Design review of a minibinder against DNA-directed RNA polymerase subunit Rpo5

Target sequence: MKKKKFNILDHELVPEHVILSKEEAEEVLKKFNIKPEQLPKILTTDPVVKAIGAKKGDIIKVIRKSKTALKSVVYRLVVEESEISPARDISAEMFGEE

Starting binder, 80 residues: SQEEEDRIKERIMLRLLLRYARLQLKYLGFSDKIIREMPDFIREVVRKEKLYKKYPITEKGIITLHEELYMNFLEYRADQ

The predicted pose of the binder on its target:
């Protein structure tokens, strides 16, 4: 109630972000037959992660409005910046000029 | 012509997506079988949905599109 003047989650253009329960996360991983580390990542420093109180190791369901016929749900593993080093290297190699 | 420009955009987008996807799948520890399957999925969806008209061919655009394609690929495989 007090201190809350604006919350990024209240903005209509921000996709819904839901922290999955342990059971929900296990179900998703089993459905896709993957390990958590094979999910797309989101950083603990992300403003939305901070706003919903997500912690390292949580799996977040992100519900978007898709521009295409593609399904609009993405699952992301919450990680710390040090854990995404190899993914950064690939991006830097391919796109270079930053 | 517009048709030739679209073909060039499609080719460039596919080249970037396929290279990024193969490297990411290898890093994430997927089998060679899966690494070979995702390229065909990406080609089909990019052409069918004309994604080169909907996503910018930039680093952020390619990474964002890859994330969506990857999640949809996992859904596609789960439905098989």
């Amino acid at each position: 109630m007090k201190k809350k003047k604006f919350n990024i989650l209240d903005h209509e253009l921000v996709p819904e972000h839901v922290i999955l329960s342990k059971e929900e996360a296990e179900e998703v991983l089993k459905k896709f037959n993957i390990k958590p580390e094979q999910l797309p990542k989101i950083l603990t420093t992300d403003p939305v992660v901070k706003a919903i109180g997500a912690k390292k190791g949580d799996i977040i369901k992100v519900i978007r409005k898709s521009k295409t016929a593609l399904k609009s749900v993405v699952y992301r593993l919450v990680v710390e910046e040090s854990e995404i080093s190899p993914a950064r290297d690939i991006s830097a190699e391919m796109f270079g000029e930053e | 012509s517009q048709e030739e420009e679209d073909r060039i955009k499609e080719r460039i987008m596919l080249r970037l997506l396929l290279r990024y996807a193969r490297l990411q799948l290898k890093y994430l520890g997927f089998s060679d079988k899966i690494i070979r399957e995702m390229p065909d999925f990406i080609r089909e969806v990019v052409r069918k949905e004309k994604l080169y008209k909907k996503y910018p061919i930039t680093e952020k655009g390619i990474i964002t599109l890859h994330e969506e394609l990857y999640m949809n690929f996992l859904e596609y495989r789960a439905d098989q």

All structures and binding effects described here are computed predictions, with no experimental measurement behind them.

The first candidate puts serine in place of the binder's Phe30, glutamate in place of Tyr55 and aspartate in place of Ala78, and ranks lower than the start. Phe30 lies in a loop against the target's Ile34 and Gln38, whereas serine only grazes Gln38. The other substitutions give up most of the packing on the target's Thr68 and Lys31. New hydrogen bonds elsewhere apparently cannot repay the lost nonpolar contact.

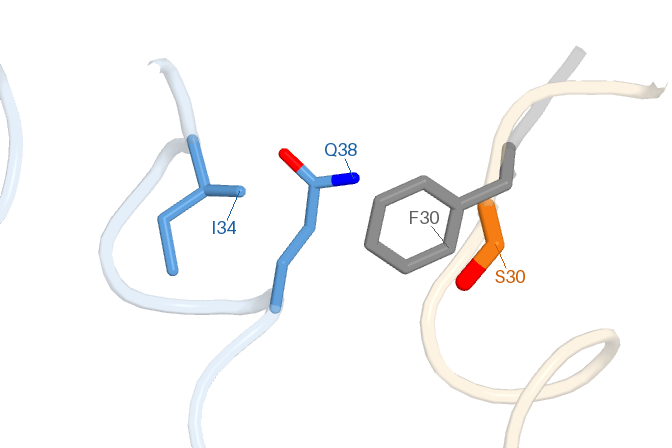
Serine in place of Phe30 near the target's Ile34 and Gln38, with the old side chain gray, the new one orange and target residues blue. The close-ups each come from a single predicted structure, whose polar contacts are dashed; the text counts only contacts that most of the models share.

With methionine in place of Gln24, alanine in place of Pro39 and glutamate in place of Thr64, computed binding goes up. In the binder's first helix, Gln24 hardly reaches the target's Ala87 and Ile90, while methionine settles against both. Neither of the other new residues holds a steady contact, so this hydrophobic fit is the likeliest cause, though it is not isolated. All three carry forward into the running best.

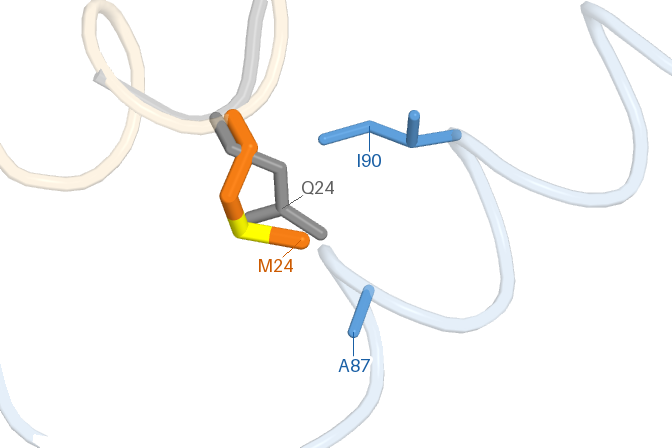
Methionine in place of Gln24, beside the target's Ala87 and Ile90.

Glutamate in place of Asp32 leaves the rank about level. This position in the binder's second helix makes no lasting target contact with either acid, and the running best stands.

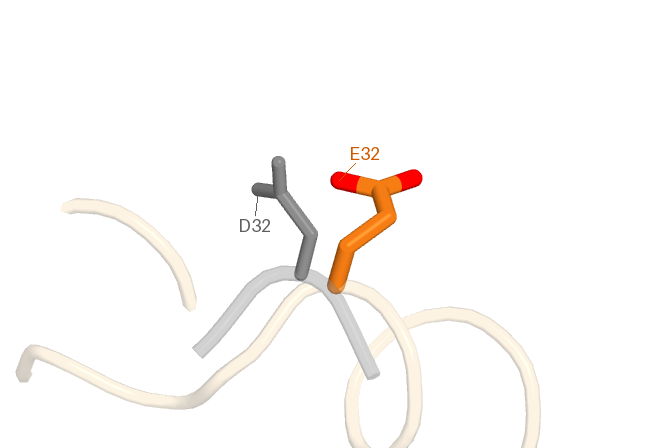
Glutamate in place of Asp32, with no target residue near enough to draw.

The next candidate has glutamine in place of Leu23, leucine in place of Phe30 and asparagine in place of Glu49, and ranks about the same. Glutamine keeps the target's Ile90 but loses Met94, leucine no longer reaches Ile34, and position 49 brushes Ala69 as before. The contacts do not explain why these losses cost so little. The substitutions are dropped.

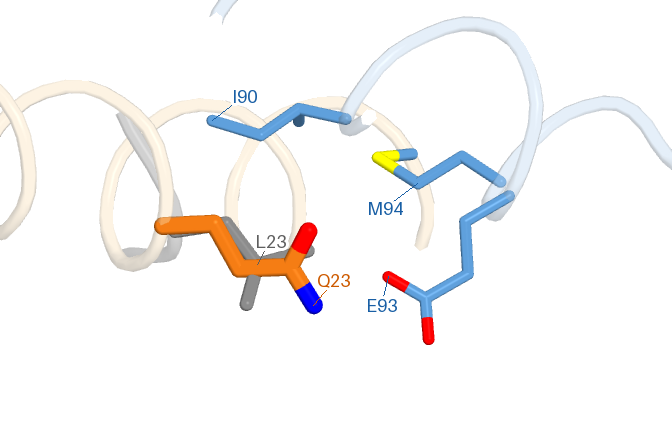
Glutamine in place of Leu23, with the target's Ile90, Glu93 and Met94.

Valine in place of Ile62, in the binder's third helix, leaves computed binding essentially unchanged. Both branched side chains rest on the target's Phe95, so the extra carbon seems dispensable. Isoleucine stays.

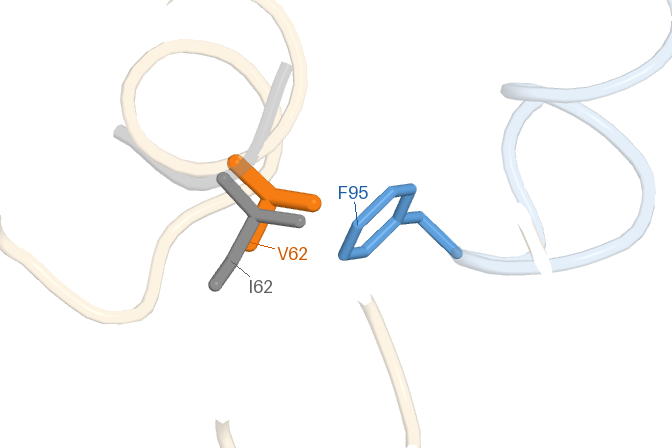
Valine in place of Ile62, next to the target's Phe95.

Isoleucine in place of Val45, in the second helix, also ranks level with the running best. Either residue packs against the target's Leu70, and the larger one finds no new partner. Valine is kept.

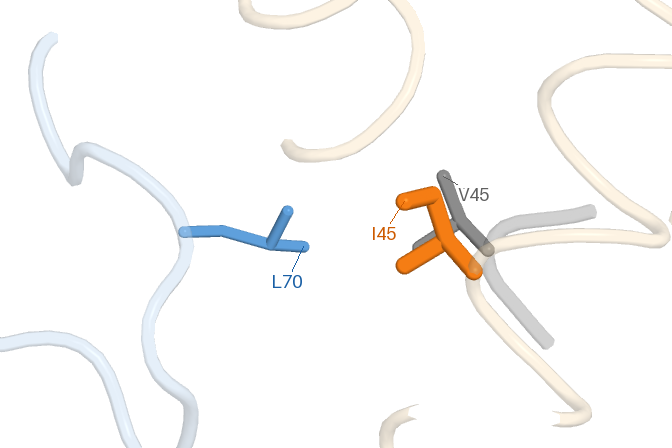
Isoleucine in place of Val45, next to the target's Leu70.

Tyrosine in place of Lys54 ranks higher and becomes the running best. From a binder loop, lysine only skims the target's Lys67 and Thr68, whereas the ring lies against Thr68. The binder's Glu68 also gains a salt bridge to the target's Arg64 and a hydrogen bond to Ser72, while a few other contacts loosen. The gain belongs to this substitution alone, probably through added packing and perhaps through removing a positive charge near the target's Lys67.

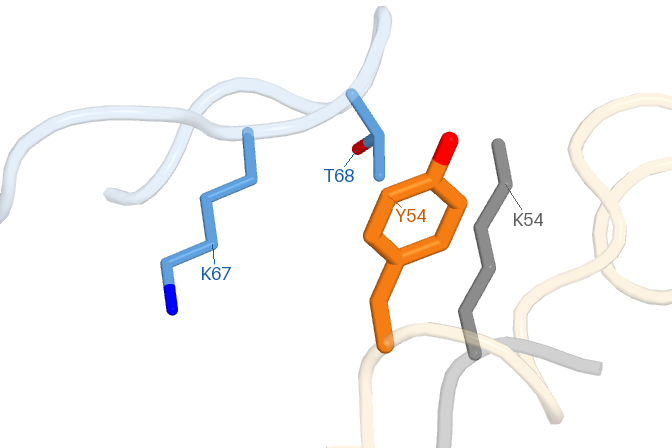
Tyrosine in place of Lys54, beside the target's Lys67 and Thr68.

Computed binding goes down with asparagine in place of Leu65, phenylalanine in place of Glu68 and leucine in place of Glu75, all in the third helix. The two glutamates form salt bridges with the target's Arg64 and Lys31. Their replacements pack on the target's Leu70, Lys71 and Phe32, but cannot pair with a charge, and the hydrogen bond to Ser72 goes too. Asparagine loses a faint touch on Leu70. This basic stretch seems to prefer acids, so the running best is retained.

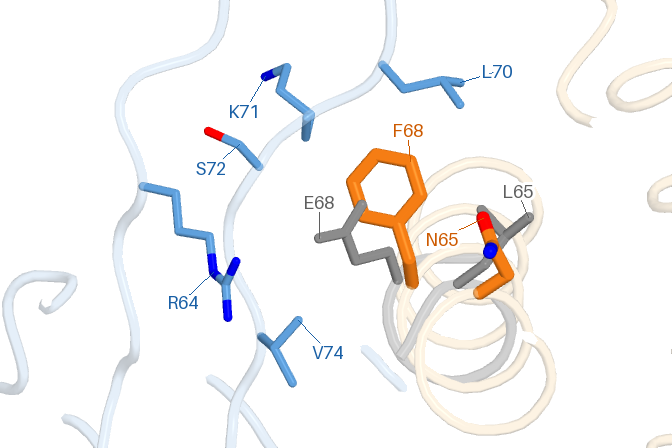
Phenylalanine in place of Glu68 and asparagine in place of Leu65, with the target's Arg64, Leu70, Lys71, Ser72 and Val74.

Leucine in place of Arg19 ranks about the same and is not adopted. It keeps the first helix's contact with the target's Met94 but gives up a salt bridge to Glu93, which suggests that this charge pair adds little.

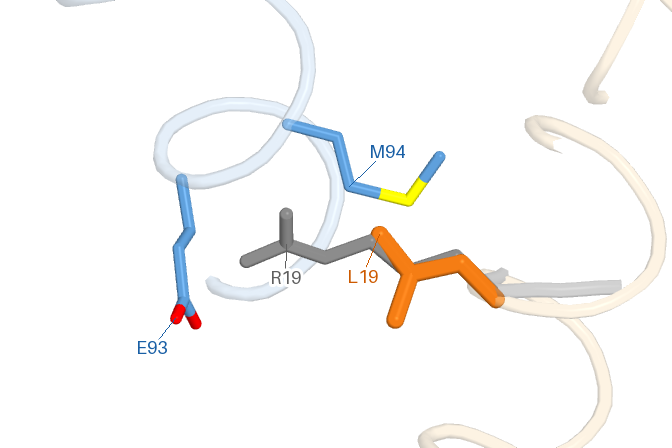
Leucine in place of Arg19, near the target's Glu93 and Met94.

A candidate with lysine in place of Tyr27, serine in place of Val45 and threonine in place of Glu64 ranks higher, and all three carry forward. Lysine packs on the target's Pro86 as tyrosine does, and its charge may suit the nearby Glu83 and Asp89. Serine largely lets go of the target's Leu70, and threonine forfeits a salt bridge that Glu64 has by now formed with the target's Arg64. Meanwhile the binder's Met24 reaches Pro86 and its Glu67 reaches Val74. These mixed changes do not reveal which substitution helps.

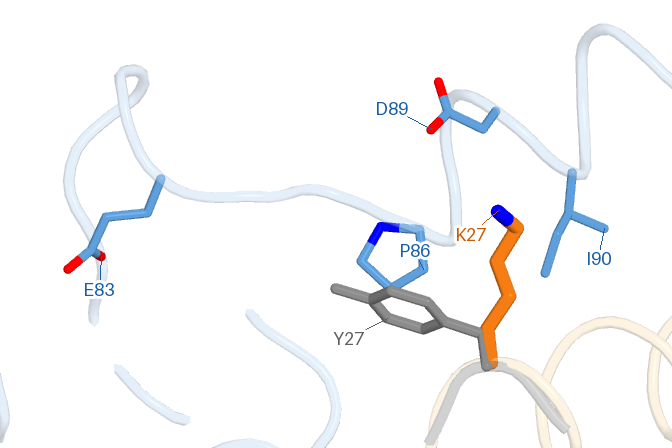
Lysine in place of Tyr27, with the target's Glu83, Pro86, Asp89 and Ile90.

Phenylalanine in place of Tyr20, serine in place of Lys27 and serine in place of Thr58 leave computed binding about where it is. Phenylalanine keeps the target's Ile90 and Met94 and adds Ala87, Ser27 still meets Pro86, and Ser58 just brushes Phe95. Neither the hydroxyl at 20 nor the charge at 27 appears essential. The running best is unchanged.

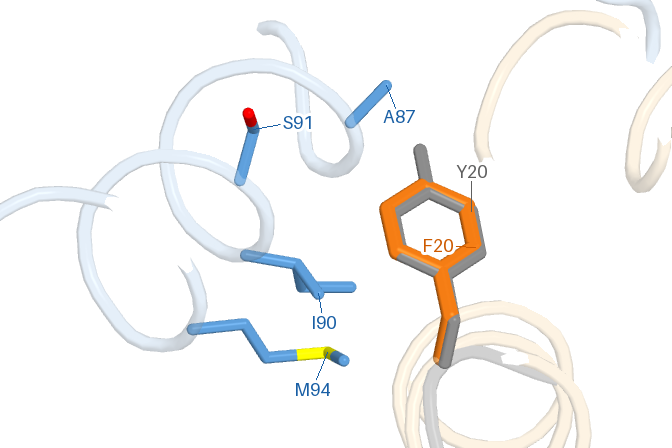
Phenylalanine in place of Tyr20, among the target's Ala87, Ile90, Ser91 and Met94.

Restoring glutamine in place of Met24, valine in place of Ser45 and lysine in place of Tyr54 ranks far lower. Methionine's packing across the target's Pro86, Ala87 and Ile90 shrinks to a slight touch on Ile90. Lysine loosens the hold on the target's Lys67 and Thr68, and the binder's Glu49 loses its hydrogen bond to the Ala69 backbone. Valine regains Leu70, but the set is rejected, consistent with Met24 and Tyr54 both being valuable.

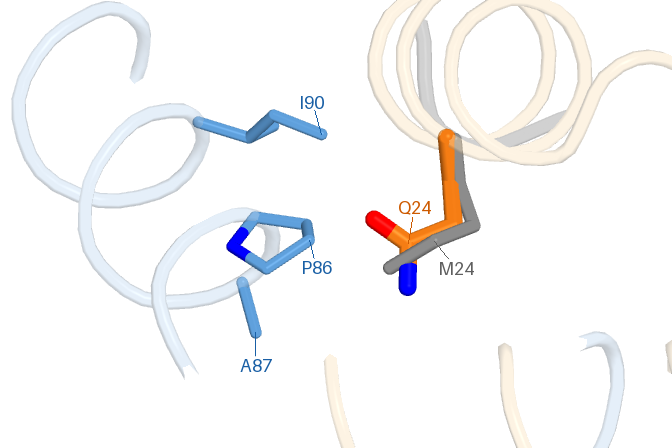
Glutamine in place of Met24, with the target's Pro86, Ala87 and Ile90.

Glycine in place of Leu28, in the first helix, makes no real difference to the rank. Packing on the target's Gln38 disappears, but the hydrogen bond to it survives because it comes from the binder's backbone. Leucine remains.

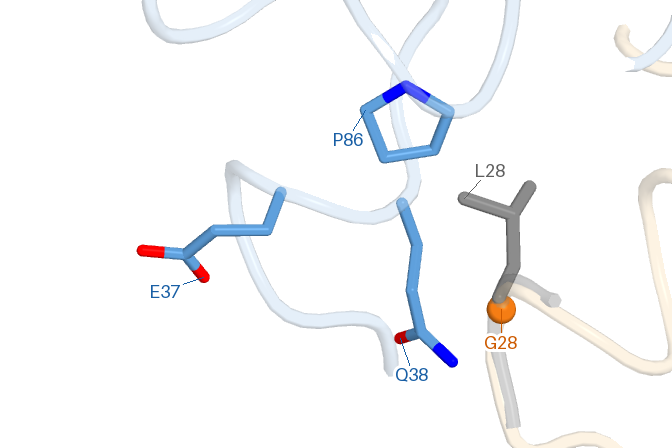
Glycine in place of Leu28, near the target's Glu37, Gln38 and Pro86.

Computed binding holds steady with asparagine in place of Leu16, valine in place of Leu28 and aspartate in place of Glu67. Asparagine keeps the target's Met94 but loses Phe95, and valine preserves the interactions with Gln38. Aspartate still packs on the target's Pro40 and Val74 and pairs with Arg76. Most contacts survive, and none of these substitutions is taken up.

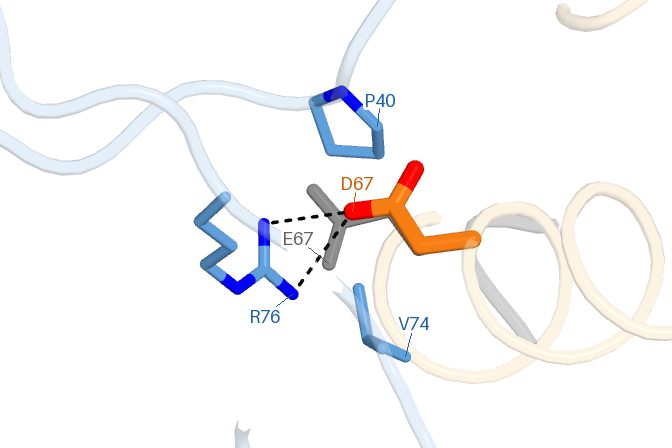
Aspartate in place of Glu67, with the target's Pro40, Val74 and Arg76.

With lysine in place of Arg19, serine in place of Tyr70 and glutamate in place of Leu74, the candidate ranks far lower and is set aside. No reliable bound arrangement is predicted, so its contacts cannot be read. In the running best, Tyr70 covers the target's Pro40 and hydrogen bonds to the Gln38 backbone, while Leu74 sits against Phe32 and Ile34. Since position 19 tolerates leucine, the likelier damage is losing the ring and bringing an acid to that hydrophobic patch.

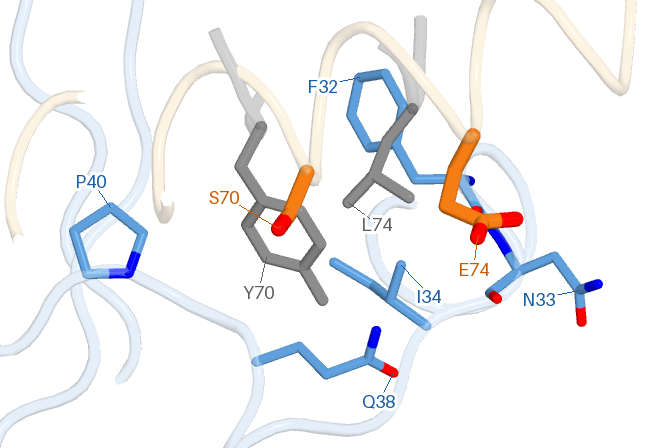
Glutamate in place of Leu74 and serine in place of Tyr70, with the target's Phe32, Asn33, Ile34, Gln38 and Pro40.

Aspartate in place of Leu16, serine in place of Ile63 and glutamine in place of Leu69 send computed binding down. Aspartate abandons the target's Phe95 and scarcely meets Met94, serine loses a light touch on Ser91, and glutamine leaves Leu70. The binder's Glu49 also detaches from the target's Thr68 and Ala69. Asparagine is tolerated at 16, so the cost may lie in the charge there or in the other two substitutions. None is kept.

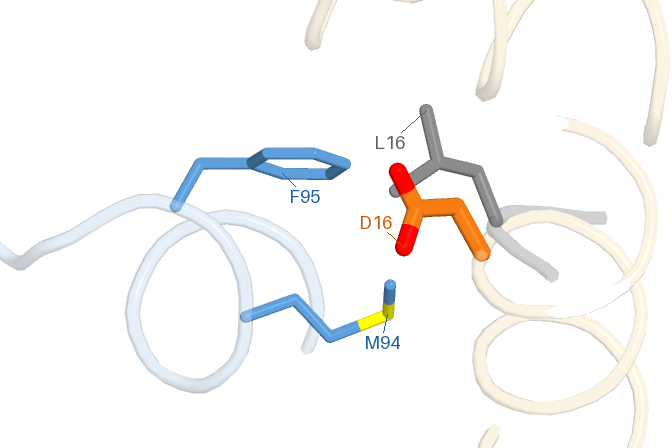
Aspartate in place of Leu16, near the target's Met94 and Phe95.

Isoleucine in place of Leu23, aspartate in place of Glu49 and lysine in place of Glu67 rank far below the running best. Lysine sets a positive charge beside the target's Arg76, where glutamate forms a salt bridge. The shorter Asp49 loses the target's Thr68 and Ala69, and isoleucine keeps Ile90 without Met94. Repulsion is a plausible main cause, though the losses come together, and all three are discarded.

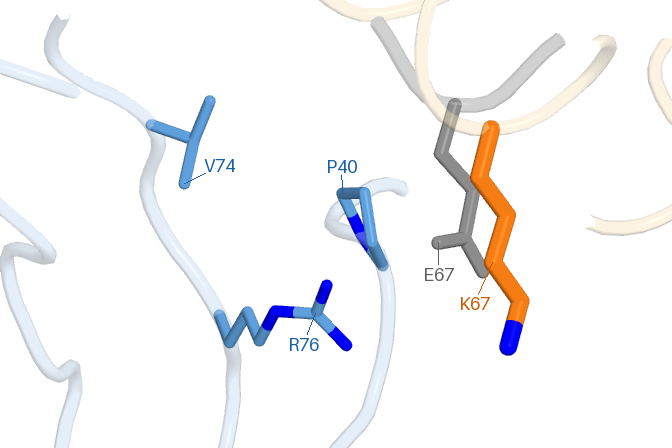
Lysine in place of Glu67, with the target's Pro40, Val74 and Arg76.

Aspartate in place of Glu67, on its own, ranks about the same, so glutamate stays. The salt bridge to the target's Arg76 and the packing on Pro40 and Val74 persist, suggesting that charge matters more here than length.

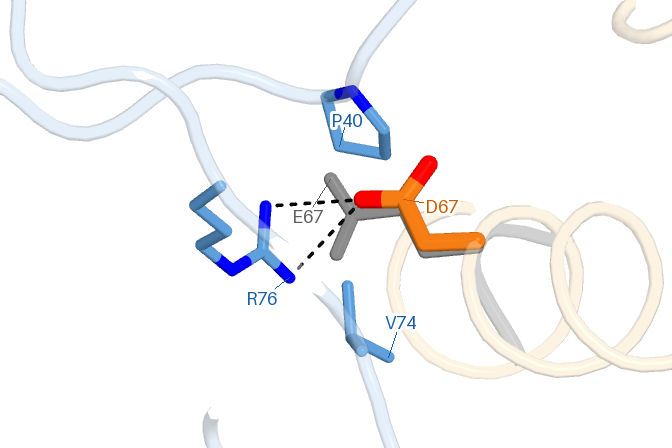
Aspartate in place of Glu67 as a single substitution, beside the target's Pro40, Val74 and Arg76.

The best design overall is the tenth candidate, which ranks far higher than the start and has a confidently predicted interface. It differs from the start by Met24, Lys27, Ala39, Ser45 and Tyr54.

Final sequence: SQEEEDRIKERIMLRLLLRYARLMLKKLGFSDKIIREMADFIRESVRKEKLYKYYPITEKGIITLHEELYMNFLEYRADQ

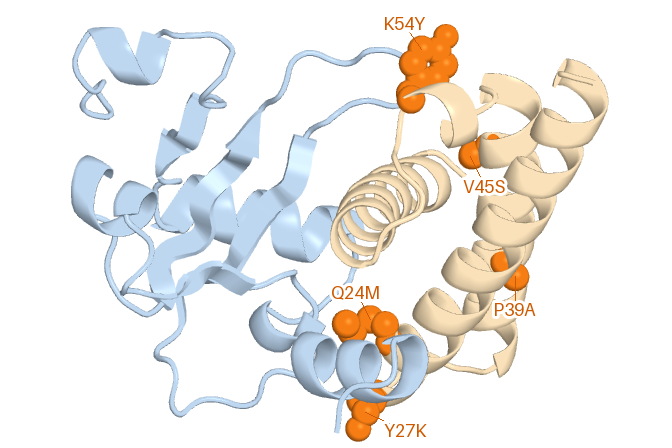
The whole final complex, with the target pale blue, the binder pale orange and side chains that differ from the start as orange spheres.

The predictions favor a binder that covers the target's helical patch from Pro86 to Phe95 with nonpolar side chains: methionine at 24, a ring at 20, and support from Leu16, Leu23 and isoleucine or valine at 62. Along the target's loop from Lys67 to Leu70, they favor tyrosine at binder position 54, backed by Glu49, Leu51 and Leu69. In the third helix, Tyr70 and Leu74 appear to anchor the binder on the target's Pro40, Phe32 and Ile34, with Met71 packing alongside. An acid of either length at binder position 67 suits the target's Arg76, and glutamates at 68 and 75 suit its Ser72 and Lys31 surroundings.

Binder positions 19, 27, 28, 32 and 45 look more forgiving. Judging mostly from grouped substitutions, the changes to avoid are a positive charge facing the target's Arg76, hydrophobic replacements for the binder's Glu68 and Glu75, a return to Gln24 or Lys54, and small polar or acidic residues at 70 and 74.